The target was a bacterial DUF4197 domain-containing protein.

Target sequence: MVVICTIGIPAANAGWTDYLGKLKDTVASPKTAASGNQLTSSEMITALKQALNKGTQFAVEKLGQKGGFLNNSQVRIPMPSSLSWVEKSLRSLGQNTLADEFTATMNRAAEQAVPEAAAIFGRAIQAMSVADAKAILSGSDDAATHYFRERTEAALSKKMRPIVTQATEKAGVTSAYKRMTASAGGLGSFLSNETTDIDGYVTAKTLDGLFLMVAEEEKKIRANPLARSTELMKKVFAAYSQ

Starting minibinder sequence: MPKSRFEPFEDIVLYIAGRFLAELALETGKEPQIELFEEALREMERRGMSEEAEEYRRRFRRARQ

The predicted pose of the binder on its target:
Amino acid sequence: MVVICTIGIPAANAGWTDYLGKLKDTVASPKTAASGNQLTSSEMITALKQALNKGTQFAVEKLGQKGGFLNNSQVRIPMPSSLSWVEKSLRSLGQNTLADEFTATMNRAAEQAVPEAAAIFGRAIQAMSVADAKAILSGSDDAATHYFRERTEAALSKKMRPIVTQATEKAGVTSAYKRMTASAGGLGSFLSNETTDIDGYVTAKTLDGLFLMVAEEEKKIRANPLARSTELMKKVFAAYSQ
Amino acid sequence: MPKSRFEPFEDIVLYIAGRFLAELALETGKEPQIELFEEALREMERRGMSEEAEEYRRRFRRARQ
């Protein structure tokens, strides 16, 4: 005996998912007399772009502050596993302060590099096509994050890497490490290629952390669109929720 | 006879660490880092790595001039 529940209405999502459903119904409705579905679609896309702009700028501001990476366990950049010998050696030699400085420098470099993302995200939002916006509105709860990563990752990496390089060149322990690897000569056979580019490692981890935070902001927008929406979107939602 | 902080290090790790400690001593110019570098060099010499230790010492002196 099999009970098939084929059309269960999930009661769990009164937030973004329900809000998106109402927005889609508004766009698809033929009953909109004066403006038609084109105007309503334009209003939804504008509201999406404004919400994404606020969410991405918040993520950039949060991560760009001192401690934005170092003191956030979800994005904190760890010593690469291939460099664990550096940390273990420094600590075994009683040089805990230098070992801590290595990690702190990597995270501070990320914090200094992240503000470069503000303009790049802004341009990606301005360049978002109608088709892209519709795909995000109807897509998964991380669809906007995927859009941003695909469109901006190369440009972000190019902008951030020089800032990371400058930061790691100015700090004593990371500067010393980079000088050692740059003059590796006979040492090169004992160091993996993956460990000789700490600036590349830090840049990649900075991007991972940035997009993690963008995804968290996207989830918040989808869970409570009124907290992030404009007056226009509040007006549309109120019309359908009463 | 005196026990070095580097005694537990494998030879290859000591060799790499000596190069890194030279750069740390140059970067900081501070006495504790210079002393740590010199302790590494003495352990290298104790293990028969005297040519390597002398090369590190020559490089360190040249870089400080």

All structures and binding effects here are model predictions, so experiments might show something different.

## Variant 1: Phe20Ile

Within the binder, the Phe20Ile swap decreased predicted affinity relative to the starting design, which remained the current lead. Phe20, on the binder's first helix, had filled a hydrophobic pocket lined by target Val86, Leu90, Val173, Ala176, Tyr177 and Met180. The variant could not be placed reliably, but isoleucine was probably too small to fill that space.

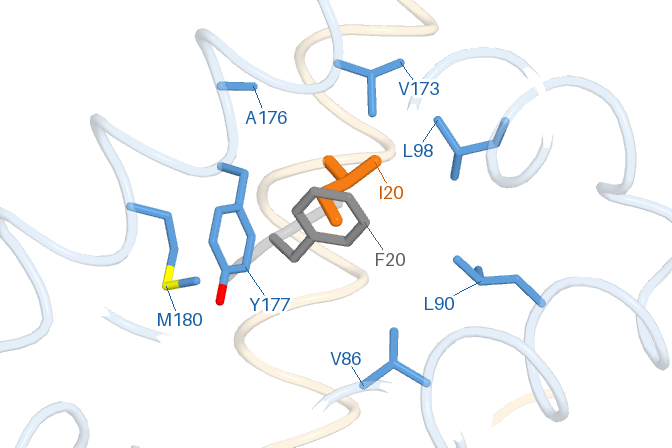
Phe20Ile, with the old side chain in gray, the new one in orange and target residues, including Val86, Leu90 and Tyr177, in blue. Only one of the repeated predictions is pictured each time, with dashes for its possible hydrogen bonds; the text goes by what most predictions agree on, which may be fewer bonds.

## Variant 2: Arg19Glu

Introducing Arg19Glu into the binder lowered its predicted affinity. In the current lead, this first-helix arginine lay against target Met180 and Leu187 and hydrogen-bonded to Ser183. No dependable binding geometry emerged with glutamate, which is shorter and oppositely charged and presumably could not reproduce that mix of packing and hydrogen bonding.

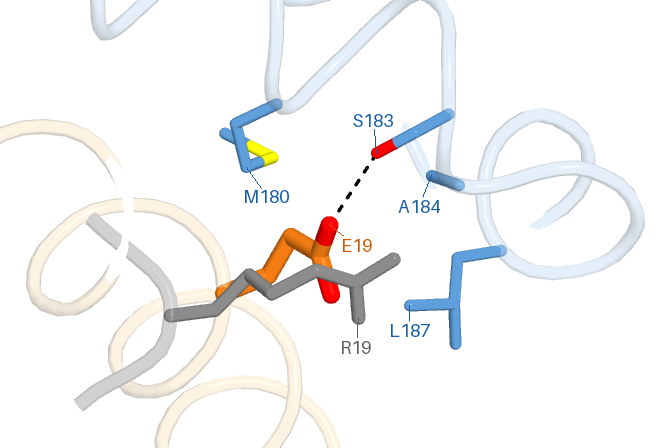
Arg19Glu beside target Met180, Ser183, Ala184 and Leu187.

## Variant 3: Ile16Val

With Ile16Val, the binder's modelled hold on the target was essentially unchanged, and the swap was not kept. Valine touched the same target residues from the first helix as isoleucine had: Trp85, Met180, Leu187 and Phe190. Elsewhere, binder Glu27 stopped packing against target Arg179. Isoleucine's extra carbon appeared to add little on this hydrophobic patch.

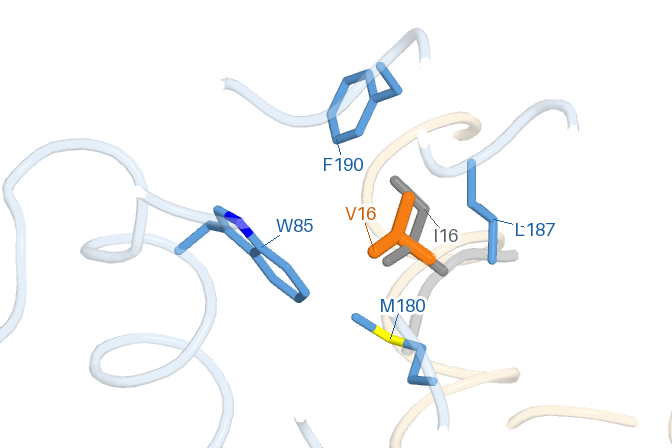
Ile16Val among target Trp85, Met180, Leu187 and Phe190.

## Variant 4: Glu27Asp

Given Glu27Asp, the binder was predicted to bind worse than the current lead. Glu27, near the end of the first helix, had rested against target Gly172 and Arg179, with a hydrogen bond to Ser175 and a salt bridge to Arg179. The variant's placement was uncertain. The shorter aspartate may have kept the cost of bringing a charge into the interface while reaching its polar partners less well.

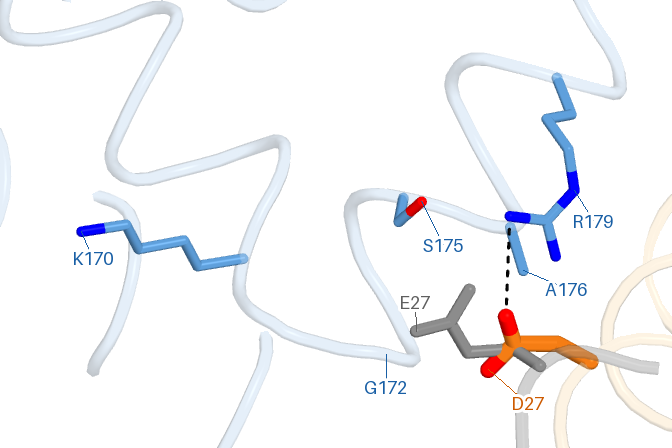
Glu27Asp near target Gly172, Ser175 and Arg179.

## Variant 5: Arg19Trp

The Arg19Trp swap decreased the binder's computed affinity. The model gave no trustworthy arrangement to compare with arginine's contacts at target Met180, Ser183 and Leu187. Tryptophan offers ample nonpolar surface, but its rigid ring was probably a poor substitute for a flexible chain ending in hydrogen-bond donors.

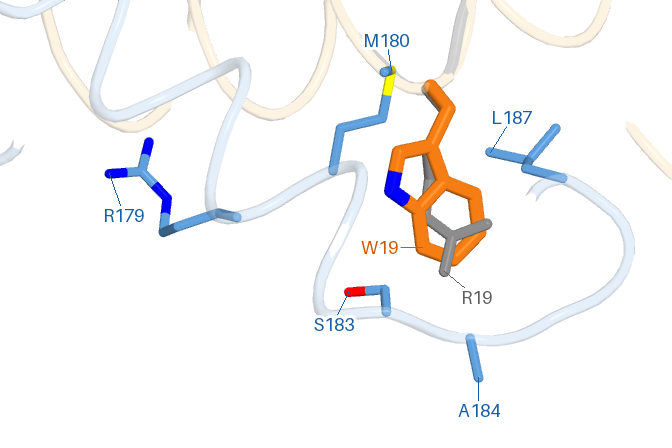
Arg19Trp with target Arg179, Met180, Ser183 and Leu187.

## Variant 6: Phe6Met

Introducing Phe6Met lowered predicted affinity, leaving the current lead in place. Phe6 sat in the loop before the binder's first helix and leaned on target Leu93, which binder Arg5 and Phe9 also contacted. The variant had no well-defined binding mode. Since methionine is also hydrophobic, the loss suggested that the flat, rigid ring mattered.

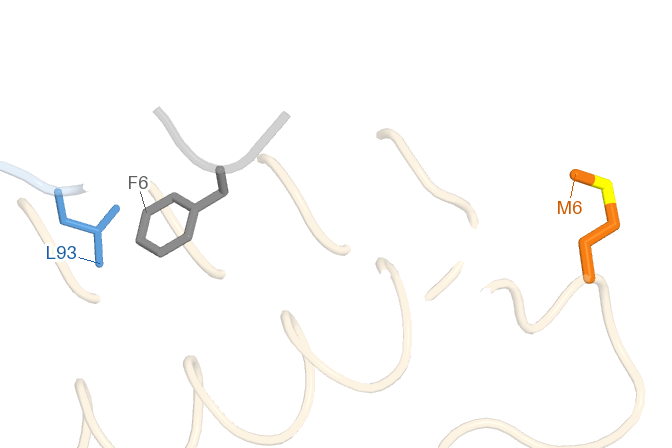
Phe6Met beside target Leu93, with the variant laid onto the earlier design's pose.

## Variant 7: Arg19Val

With Arg19Val, the binder's predicted hold on the target loosened. The complex could not be modelled with confidence, but valine has no side-chain donor for target Ser183 and little reach toward Met180 and Leu187. Acidic, aromatic and small aliphatic replacements had all fallen behind, suggesting that the site suited arginine's combination of length and a polar tip.

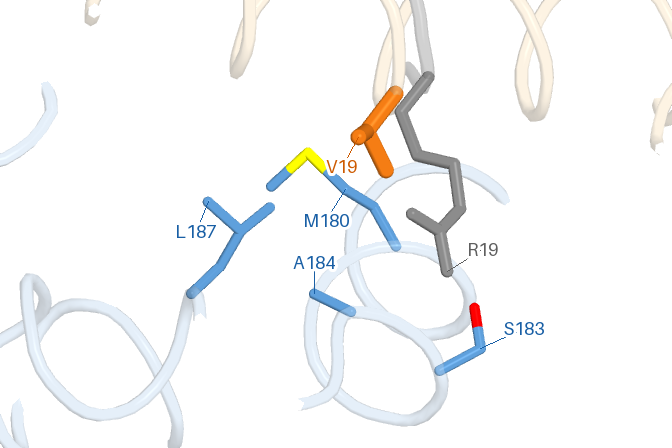
Arg19Val near target Met180, Ser183, Ala184 and Leu187.

## Variant 8: Glu27Val

Given Glu27Val, the binder was expected to bind better, and this variant became the current lead. Valine gave up the hydrogen bond to target Ser175 and the salt bridge to Arg179, but still packed against Gly172 and Arg179 and added Ala176. Elsewhere, binder Phe20 lost contact with target Met180, and binder Glu23 lost its backbone hydrogen bond to target Arg179.

A compact nonpolar group probably suited the surface around these small target residues because it costs less to strip of water than a carboxylate. That would also explain why shortening the side chain while keeping its charge had not helped.

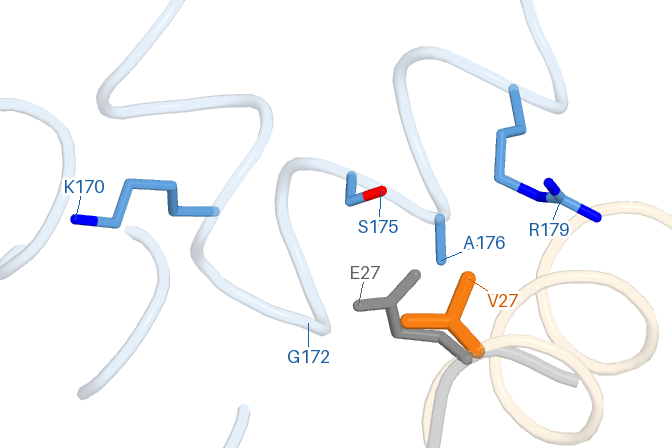
Glu27Val with target Gly172, Ser175, Ala176 and Arg179.

## Variant 9: Ile16Ala

Within the current lead, the Ile16Ala swap increased predicted affinity and was carried forward with Val27. Isoleucine had touched target Trp85 and Met180 in that design, whereas alanine touched Trp85 and Phe190. Binder Tyr15 also gained contact with target Gly186, and binder Leu24 with target Val173.

The small side chain may have let the first helix settle more comfortably. Alanine also favors helices more than the beta-branched isoleucine and valine, which could explain why valine had made no difference.

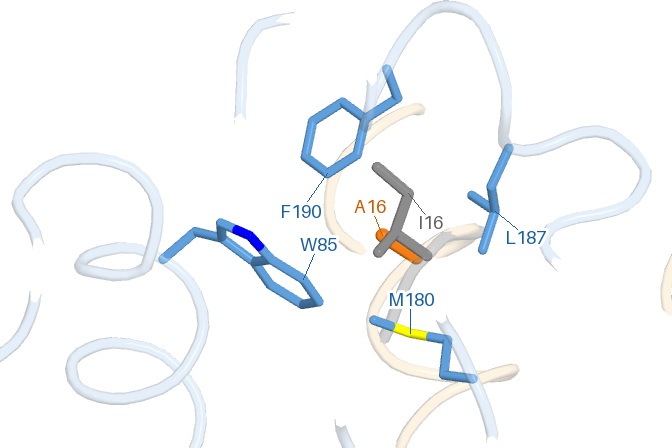
Ile16Ala among target Trp85, Met180, Leu187 and Phe190.

## Variant 10: Tyr15Ala

Introducing Tyr15Ala kept the binder's computed affinity about level, so the current lead stood. The first-helix tyrosine had lain across Gly186 and Leu187 in a target loop, while alanine only grazed Leu187. The ring's contacts seemed to contribute little, or alanine's preference for helices made up for them.

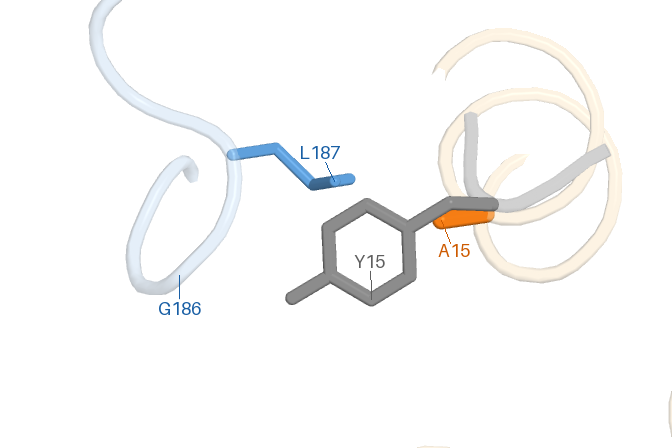
Tyr15Ala beside target Gly186 and Leu187.

## Variant 11: Phe20Arg

With Phe20Arg, the binder's modelled hold loosened sharply. In the current lead, the ring was nested among target Val86, Leu90, Ala176 and Tyr177. No reliable complex was obtained with arginine. The likely cause was the loss of aromatic packing together with the cost of putting a charge in a hydrophobic pocket.

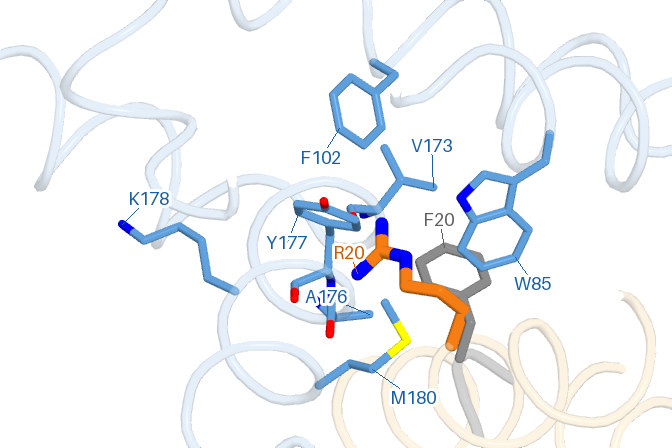
Phe20Arg near target Trp85, Val173, Ala176 and Tyr177, with the variant laid onto the earlier design's pose.

## Variant 12: Glu23Tyr

Given Glu23Tyr, the binder was predicted to bind far worse. Glu23, a helical turn from Phe20, had packed against target Ala176, Arg179 and Met180 and formed a salt bridge with Arg179. Tyrosine kept the packing and hydrogen-bonded to target Ser183, but lost the salt bridge.

Among other shifts, binder Arg19 gained a hydrogen bond to the backbone of target Met180, while binder Arg59 lost its bond to target Ser183. The new contacts apparently could not make up for the lost charge pairing.

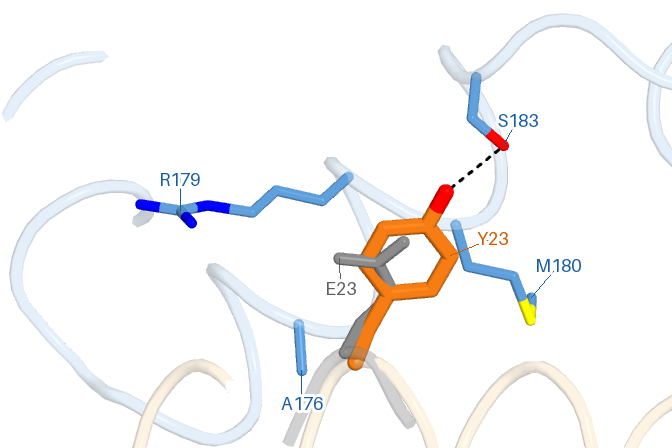
Glu23Tyr with target Ala176, Arg179, Met180 and Ser183.

## Variant 13: Glu23Trp

The Glu23Trp swap greatly decreased the binder's predicted affinity. Its position on the target was too uncertain to assign new contacts. Like tyrosine, tryptophan put a bulky neutral ring in place of the carboxylate facing target Arg179, so lost charge, crowding or both could have been responsible.

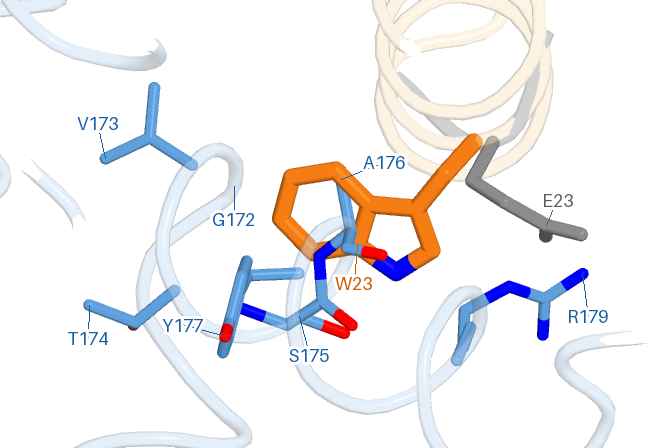
Glu23Trp near target Ser175, Ala176 and Arg179, with the variant laid onto the earlier design's pose.

## Variant 14: Phe20Val

Introducing Phe20Val lowered computed affinity far below that of the current lead. The model did not settle on a convincing complex. Valine, like isoleucine, probably could not span the pocket from target Val86 and Leu90 to Ala176 and Tyr177, suggesting that hydrophobic character alone was not enough.

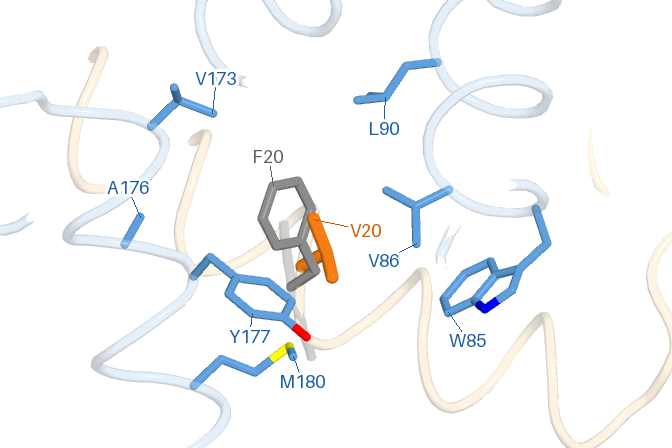
Phe20Val among target Val86, Leu90, Val173, Ala176 and Tyr177.

## Variant 15: Leu26Ile

With Leu26Ile, the binder's predicted hold tightened, and the variant became the current lead. Both side chains, late in the first helix, only brushed target Arg179. Binder Phe20 regained contact with target Val173, while binder Val27 lost contact with target Arg179 and binder Arg59 lost its hydrogen bond to target Ser183. These contacts did not clearly explain the gain.

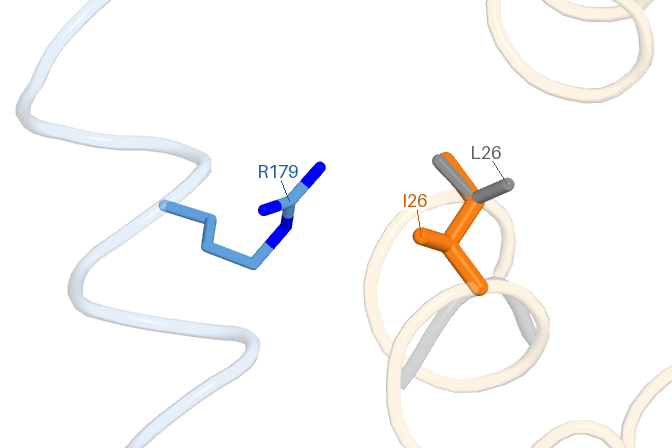
Leu26Ile beside target Arg179.

## Variant 16: Tyr15Met

Given Tyr15Met, the binder was expected to bind about as well as the current lead, and tyrosine was retained. Methionine kept the contact with target Leu187 but not Gly186. Binder Arg5 and Ala16 gained packing against target Leu93 and Leu187, respectively, while binder Leu36 lost target Leu93 and binder Arg59 came close to the like-charged target Arg179. As with alanine, the result suggested a tolerant position.

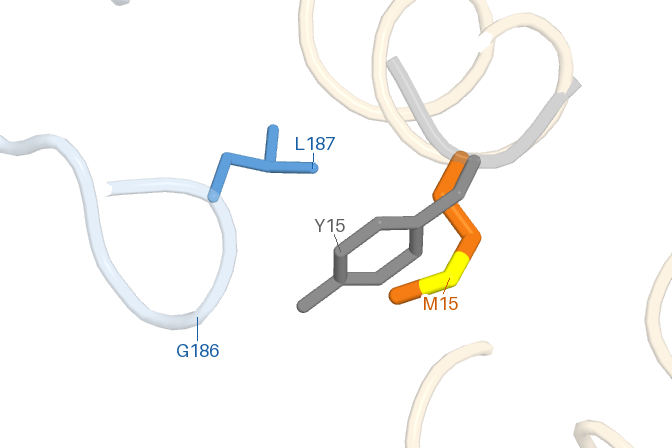
Tyr15Met beside target Gly186 and Leu187.

## The final design

The best design in the series carried Glu27Val, Ile16Ala and Leu26Ile. It was predicted to bind far better than the starting design, and its interface was modelled with confidence.

Final sequence: MPKSRFEPFEDIVLYAAGRFLAELAIVTGKEPQIELFEEALREMERRGMSEEAEEYRRRFRRARQ

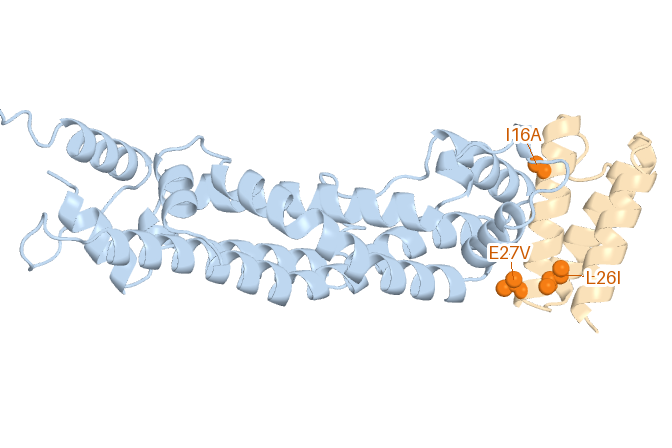
The final complex, with the target in pale blue, the binder in pale orange and the Ile16Ala, Leu26Ile and Glu27Val side chains as orange spheres.

## What this target wants

The predictions favored a helix laid along the target's largely hydrophobic surface, anchored by binder positions 19, 20 and 23. Position 20 did best with phenylalanine in the pocket around target Val86, Leu90 and Tyr177. Position 23 favored glutamate paired with target Arg179, and position 19 favored arginine reaching across target Met180 and Leu187 to Ser183. In the binder's opening loop, phenylalanine at 6 was preferred to methionine against target Leu93.

Around these anchors, the predictions favored alanine at binder position 16, valine at 27 and, for unclear reasons, isoleucine at 26. Position 15 accepted tyrosine, alanine or methionine. Binder Arg5, Phe9, Ile12, Leu24 and Leu36 also contacted the target but were not varied.

The swaps to avoid, according to the predictions, were smaller branched residues or arginine at 20, bulky aromatics at 23, aspartate at 27, and glutamate, tryptophan or valine at 19.